The target is a domain of human CEMIP (UniProt Q8WUJ3), a protein involved in hyaluronan breakdown.

Target sequence: NDFAYIEVDGKKYPSSEDGIQVVVIDGNQGRVVSHTSFRNSILQGIPWQLFNYVATIPDNSIVLMASKGRYVSRGPWTRVLEKLGADRGLKLKEQMAFVGFKGSFRPIWVTLDTEDHKAKIFQVVPIPVVKKKKL

Starting nanobody: QVQLVESGGGLVQPGGSLRLSCAASGFTFSSYDMTWVRQAPGKGPEWIAYIYSGGDTMRDDSTKGRFTISRDNAKNTLYLQMTSLKPEDTALYYCARGLSEWYPFDYRGPGTQVTVSS

The site on the target was largely helical, with hydrophobic Ile46, Trp48 and Phe51 alongside charged Arg74, Arg79, Glu82 and Arg88. Numbering is sequential along each chain and follows no antibody scheme. All structures and binding effects were computed rather than measured, and may be mistaken. Each step began from the baseline, the best design so far.

Step 1, Gly98→Asp + Leu99→Phe + Tyr103→Gly, ranked lower than the start. In the original CDR3, Gly98 grazed target Trp48 and Phe51, Leu99 lay against target Phe51, Arg79 and Val80, and Tyr103 met target Ala55. The variant could not be placed reliably. A carboxylate beside aromatic rings may have been unfavorable, but no swap could be blamed individually.

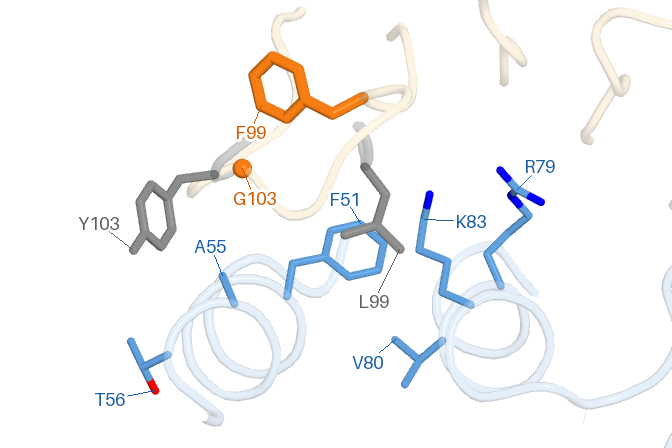
Leu99→Phe + Tyr103→Gly near target Phe51, Ala55 and Arg79, with old side chains gray, new ones orange and target residues blue. These views use one predicted model apiece and draw its polar contacts as dashes; the discussion ignores those that don't recur across predictions.

Step 2, Arg59→Glu + Leu99→Phe + Tyr103→Ser, left predicted binding about unchanged and was not kept. In CDR2, Glu59 made a backbone hydrogen bond to target Arg74, which Arg59 had only brushed. Phe99 reached the same partners as leucine. Ser103 gave up target Ala55, while binder Trp102 settled against target Val54, Ala55 and Lys83, perhaps compensating.

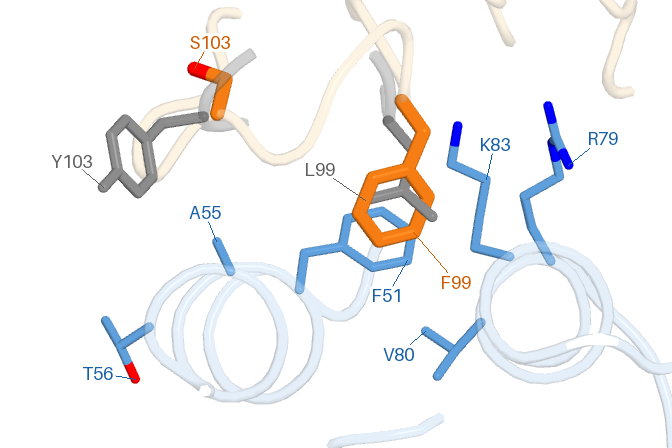
Leu99→Phe + Tyr103→Ser near target Phe51, Ala55, Arg79 and Val80.

Step 3, Gly54→Ser + Leu99→Trp + Phe105→His, gave a large predicted gain and became the baseline. Trp99 retained leucine's partners and extended to target Val54, Ala55 and Lys83. Ser54 in CDR2 only skimmed target Arg88, and His105, like the phenylalanine before it, hardly met target Trp48 and Asn52. The broad indole, spanning both helical stretches, was the likeliest cause, although it was not tested alone.

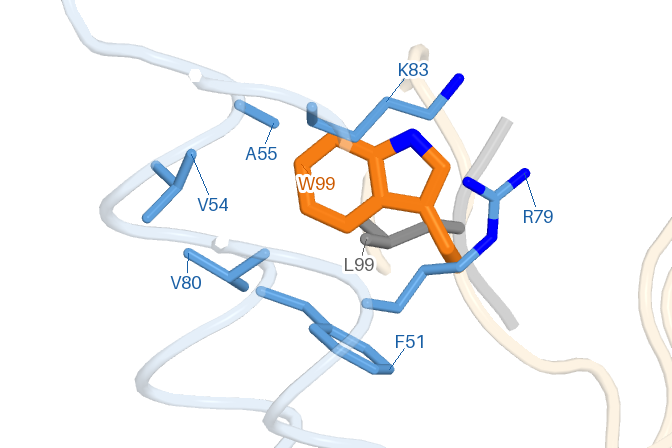
Leu99→Trp among target Phe51, Val54, Ala55, Arg79, Val80 and Lys83.

Step 4, Trp102→Lys, ranked level with the baseline and was set aside. Neither side chain at this CDR3 position held a lasting contact with the target, which probably explained why trading a ring for a charge mattered so little here.

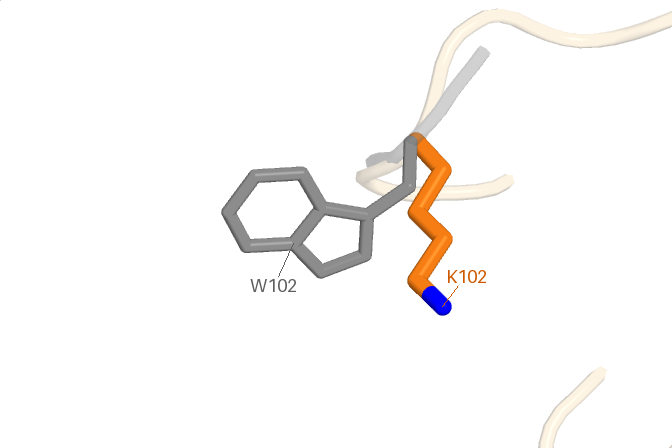
Trp102→Lys, with no target residue close enough to draw.

Step 5, Asp106→Thr, reduced predicted binding. Asp106 in CDR3 had both rested against target Trp48 and hydrogen-bonded to it. Threonine preserved the packing but lost the bond, suggesting that the carboxylate was the better partner for the indole NH. Aspartate stayed.

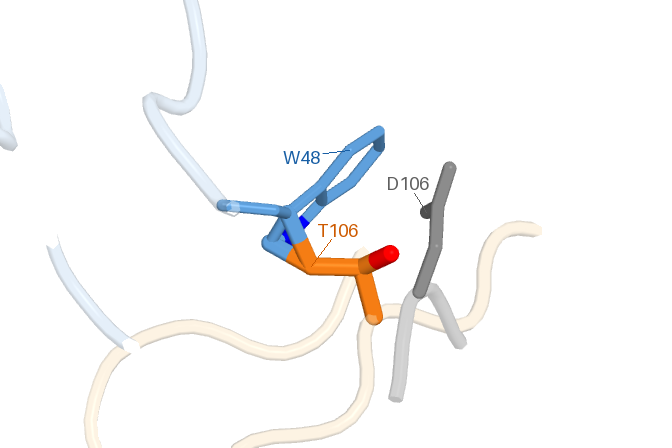
Asp106→Thr beside target Trp48.

Step 6, Tyr103→Ser, gave what was probably a poorer predicted binder and was dropped. In this baseline Tyr103 had no stable hold on the target, and serine made none, so direct contacts did not explain the result.

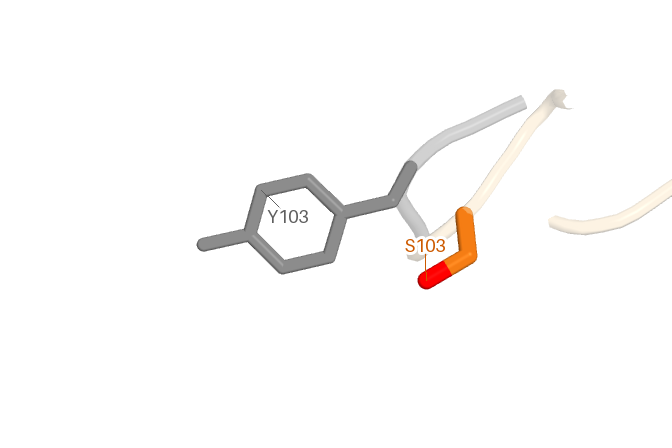
Tyr103→Ser, with no target residue within drawing range.

Step 7, Thr35→Ile + Ser53→Asp + Pro104→Tyr, ranked about the same, and the baseline stood. Ile35 in CDR1 touched target Ile46 as threonine had, and position 53 in CDR2 remained unengaged. Where Pro104 had leaned on target Asn52, tyrosine lay against target Trp48 and Phe51 and hydrogen-bonded to the former. The exchange of partners brought no evident net benefit.

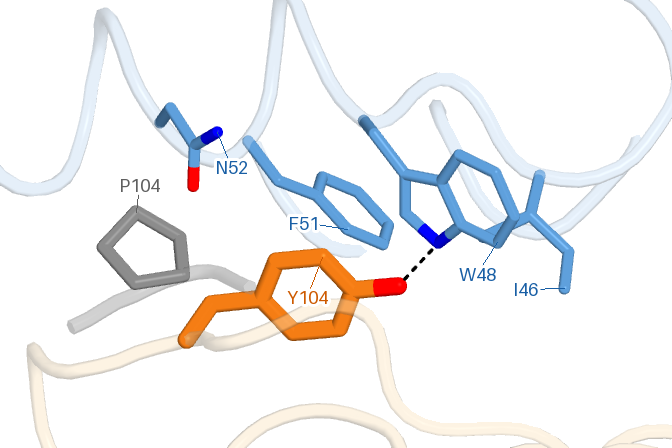
Pro104→Tyr near target Ile46, Trp48, Phe51 and Asn52.

Step 8, Thr35→Ile + Ser53→Asp + Pro104→Trp, improved predicted binding, and all three swaps were carried forward. Trp104 covered target Trp48 and Phe51 without giving up Asn52. Ile35 reached target Pro76 as well as Ile46, and binder Trp102 came against target Val54 and Lys83. Only position 104 differed from step 7, so tryptophan outdid tyrosine in this setting, plausibly through its wider coverage.

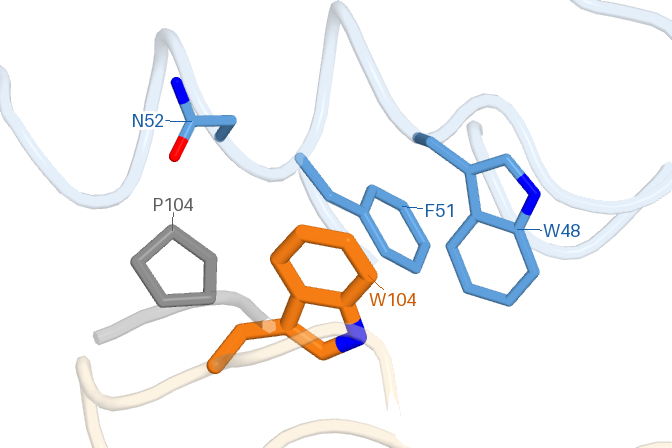
Pro104→Trp near target Trp48, Phe51 and Asn52, with the old binder laid onto the new pose.

Step 9, Ser31→Asp + Tyr103→Ser + Trp104→Tyr, was a predicted loss and was discarded. Positions 31, in CDR1, and 103 had no settled target partner before or after. Tyr104 held target Trp48 and Phe51 but lost Asn52. Binder Trp99 and Trp102 also let go of target Val54, and the latter of target Lys83, suggesting looser packing across CDR3.

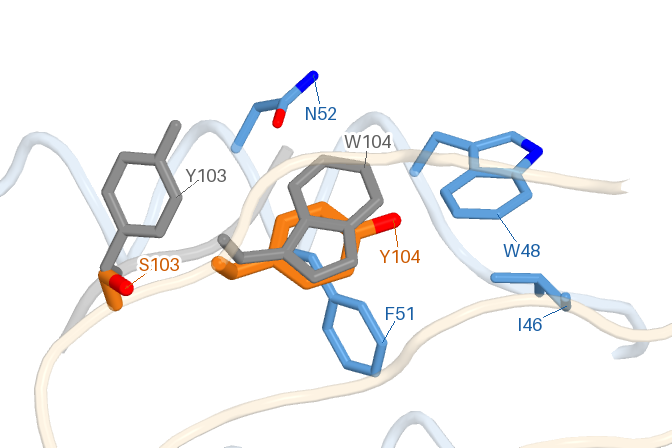
Trp104→Tyr + Tyr103→Ser near target Ile46, Trp48, Phe51 and Asn52.

Step 10, Tyr32→His + Tyr103→Ser + Trp104→Tyr, ranked slightly higher and became the baseline. This time Tyr104 matched tryptophan's reach over target Trp48, Phe51 and Asn52. The design differed from step 9 only in CDR1, having His32 and retaining Ser31. Neither position engaged the target, so their influence was presumably indirect, perhaps through loop shape.

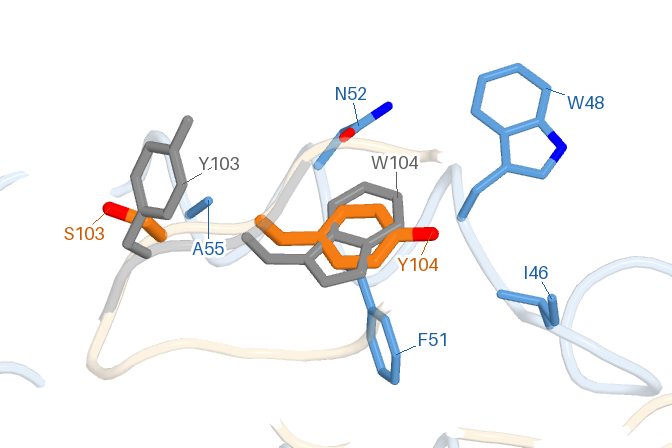
Trp104→Tyr + Tyr103→Ser near target Trp48, Phe51, Asn52 and Ala55.

Step 11, Ser31→Asp + Trp102→Lys + Tyr104→Trp, was expected to hurt binding and was not adopted. By now binder Trp102 nestled against the target's Val54, Lys83, Leu84 and Lys102, and the substituted lysine maintained none of this. Trp104 touched only target Asn52, while Asp31 found no partner. Lost aromatic packing at either CDR3 position could have contributed.

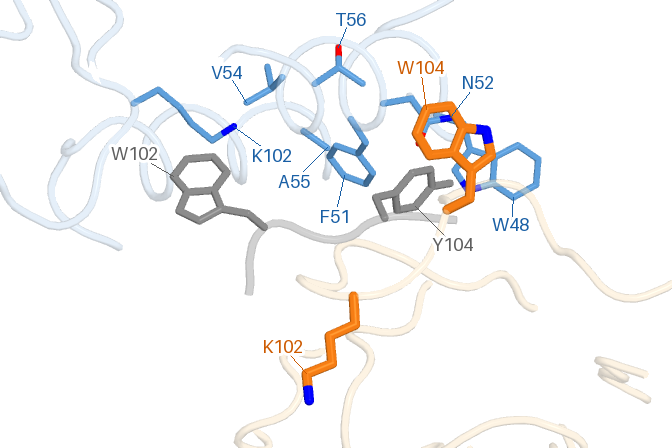
Tyr104→Trp + Trp102→Lys near the target's Trp48, Phe51, Asn52, Val54 and Lys102.

Step 12, Ser31→Glu + His32→Tyr + Trp102→Lys, produced a poorer predicted binder, leaving the baseline in place. The swapped CDR1 residues stayed off the target. The packing of binder Trp102 vanished again, as did the backbone hydrogen bond from binder Glu101 to target Lys83. A flexible, charged chain seemed a weak substitute for the ring, though indirect CDR1 effects remained possible.

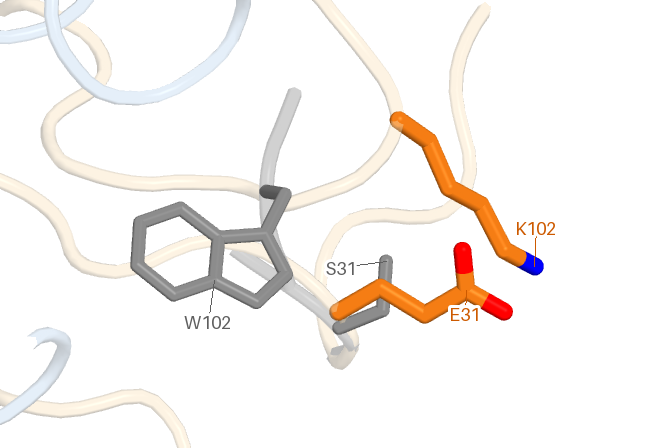
Trp102→Lys + Ser31→Glu, with the old binder laid onto the new pose and no target residue near enough to draw.

Step 13, Tyr50→Ser, caused a large predicted loss and was rejected. Tyr50 in CDR2 had lain against target Pro76 and Arg79, and without it no dependable binding orientation emerged. An aromatic face suits both a proline ring and an arginine side chain, and serine was probably too small to fill that space.

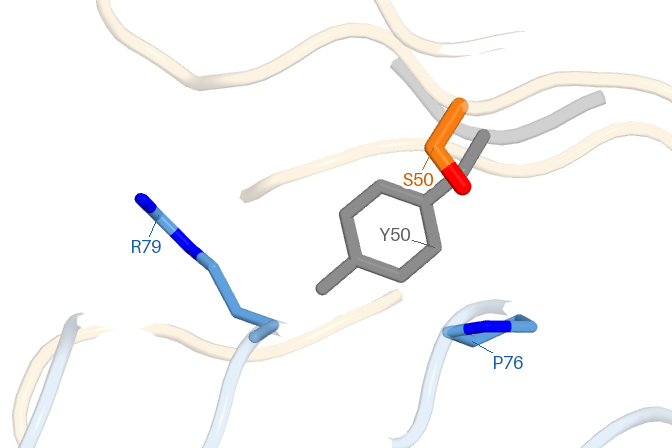
Tyr50→Ser beside target Pro76 and Arg79.

Step 14, Ser31→Asp + Trp102→Lys + Ser103→Tyr, ranked lower and was not retained. Neither Asp31 nor the restored Tyr103 gripped the target. Binder position 102 lost its packing, and binder Tyr104 slipped off target Trp48. A new salt bridge from binder Glu101 to target Lys83 apparently did not make up the difference.

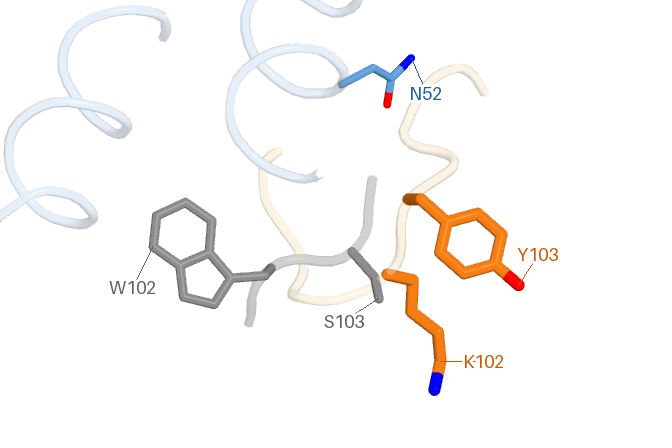
Trp102→Lys + Ser103→Tyr near target Asn52, with the old binder laid onto the new pose.

Step 15, Ser31→Asp + Trp102→Lys + Tyr107→Val, left predicted binding essentially unchanged, and the baseline remained. Binder Lys102 merely brushed target Asn52, and positions 31 and 107 had no steady partners. Binder Tyr104 gained a backbone hydrogen bond to target Asn52, which may have offset the missing tryptophan, but the contacts did not reveal how Val107 in CDR3 contributed.

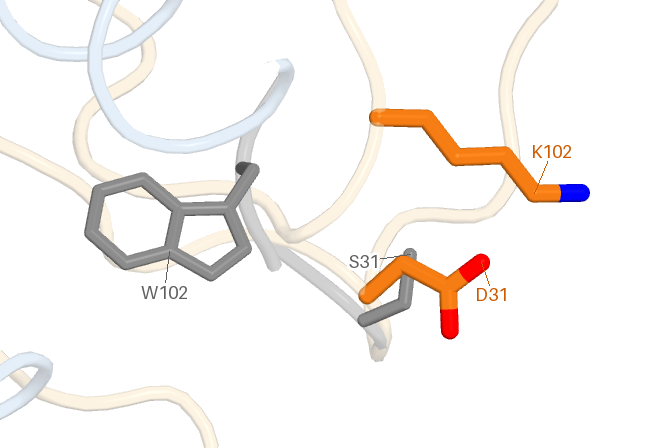
Trp102→Lys + Ser31→Asp, with no target residue close enough to show.

The best design overall came from step 10. It carried Tyr32→His + Thr35→Ile + Ser53→Asp + Gly54→Ser + Leu99→Trp + Tyr103→Ser + Pro104→Tyr + Phe105→His and ranked far higher than the start, with moderate confidence in its predicted interface.

Final nanobody: QVQLVESGGGLVQPGGSLRLSCAASGFTFSSHDMIWVRQAPGKGPEWIAYIYDSGDTMRDDSTKGRFTISRDNAKNTLYLQMTSLKPEDTALYYCARGWSEWSYHDYRGPGTQVTVSS

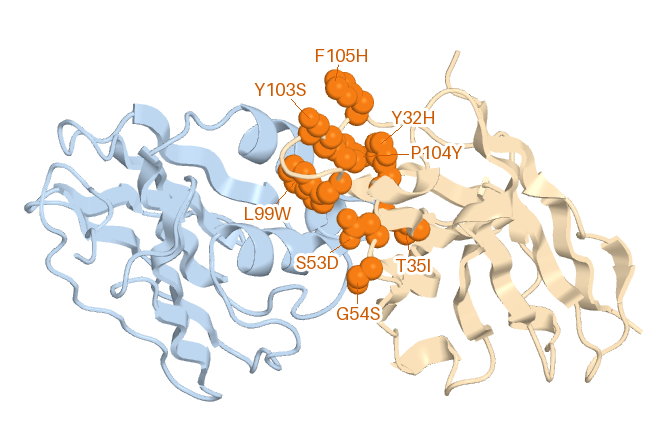
The final complex, with the target pale blue, the binder pale orange and side chains that differ from the start as orange spheres.

The predictions favored a binder that laid aromatic side chains across the target's helices. Tyr50 covered target Pro76 and Arg79, and Trp99 stretched from target Phe51 to Lys83. Tyrosine or tryptophan at binder position 104 did best when it met target Trp48, Phe51 and Asn52 together. Binder Trp102 was usually worth keeping once it engaged target Val54 and Lys83, and aspartate was preferred to threonine at binder position 106, beside target Trp48.

Around this core, binder Ile35 and Val37 offered aliphatic surface to target Ile46, binder Trp47 and Met58 covered target Gly75 and Pro76, and binder Tyr52 hydrogen-bonded to target Glu82. Binder Asp33, Asp56 and Asp61 paired with target Arg79, Arg88 and Arg74, respectively, although none of these surrounding positions was tested alone. The predictions argued most strongly against shrinking Tyr50 to serine. More tentatively, they discouraged an acid at binder position 31 and lysine at 102, neither of which appeared in any improved design.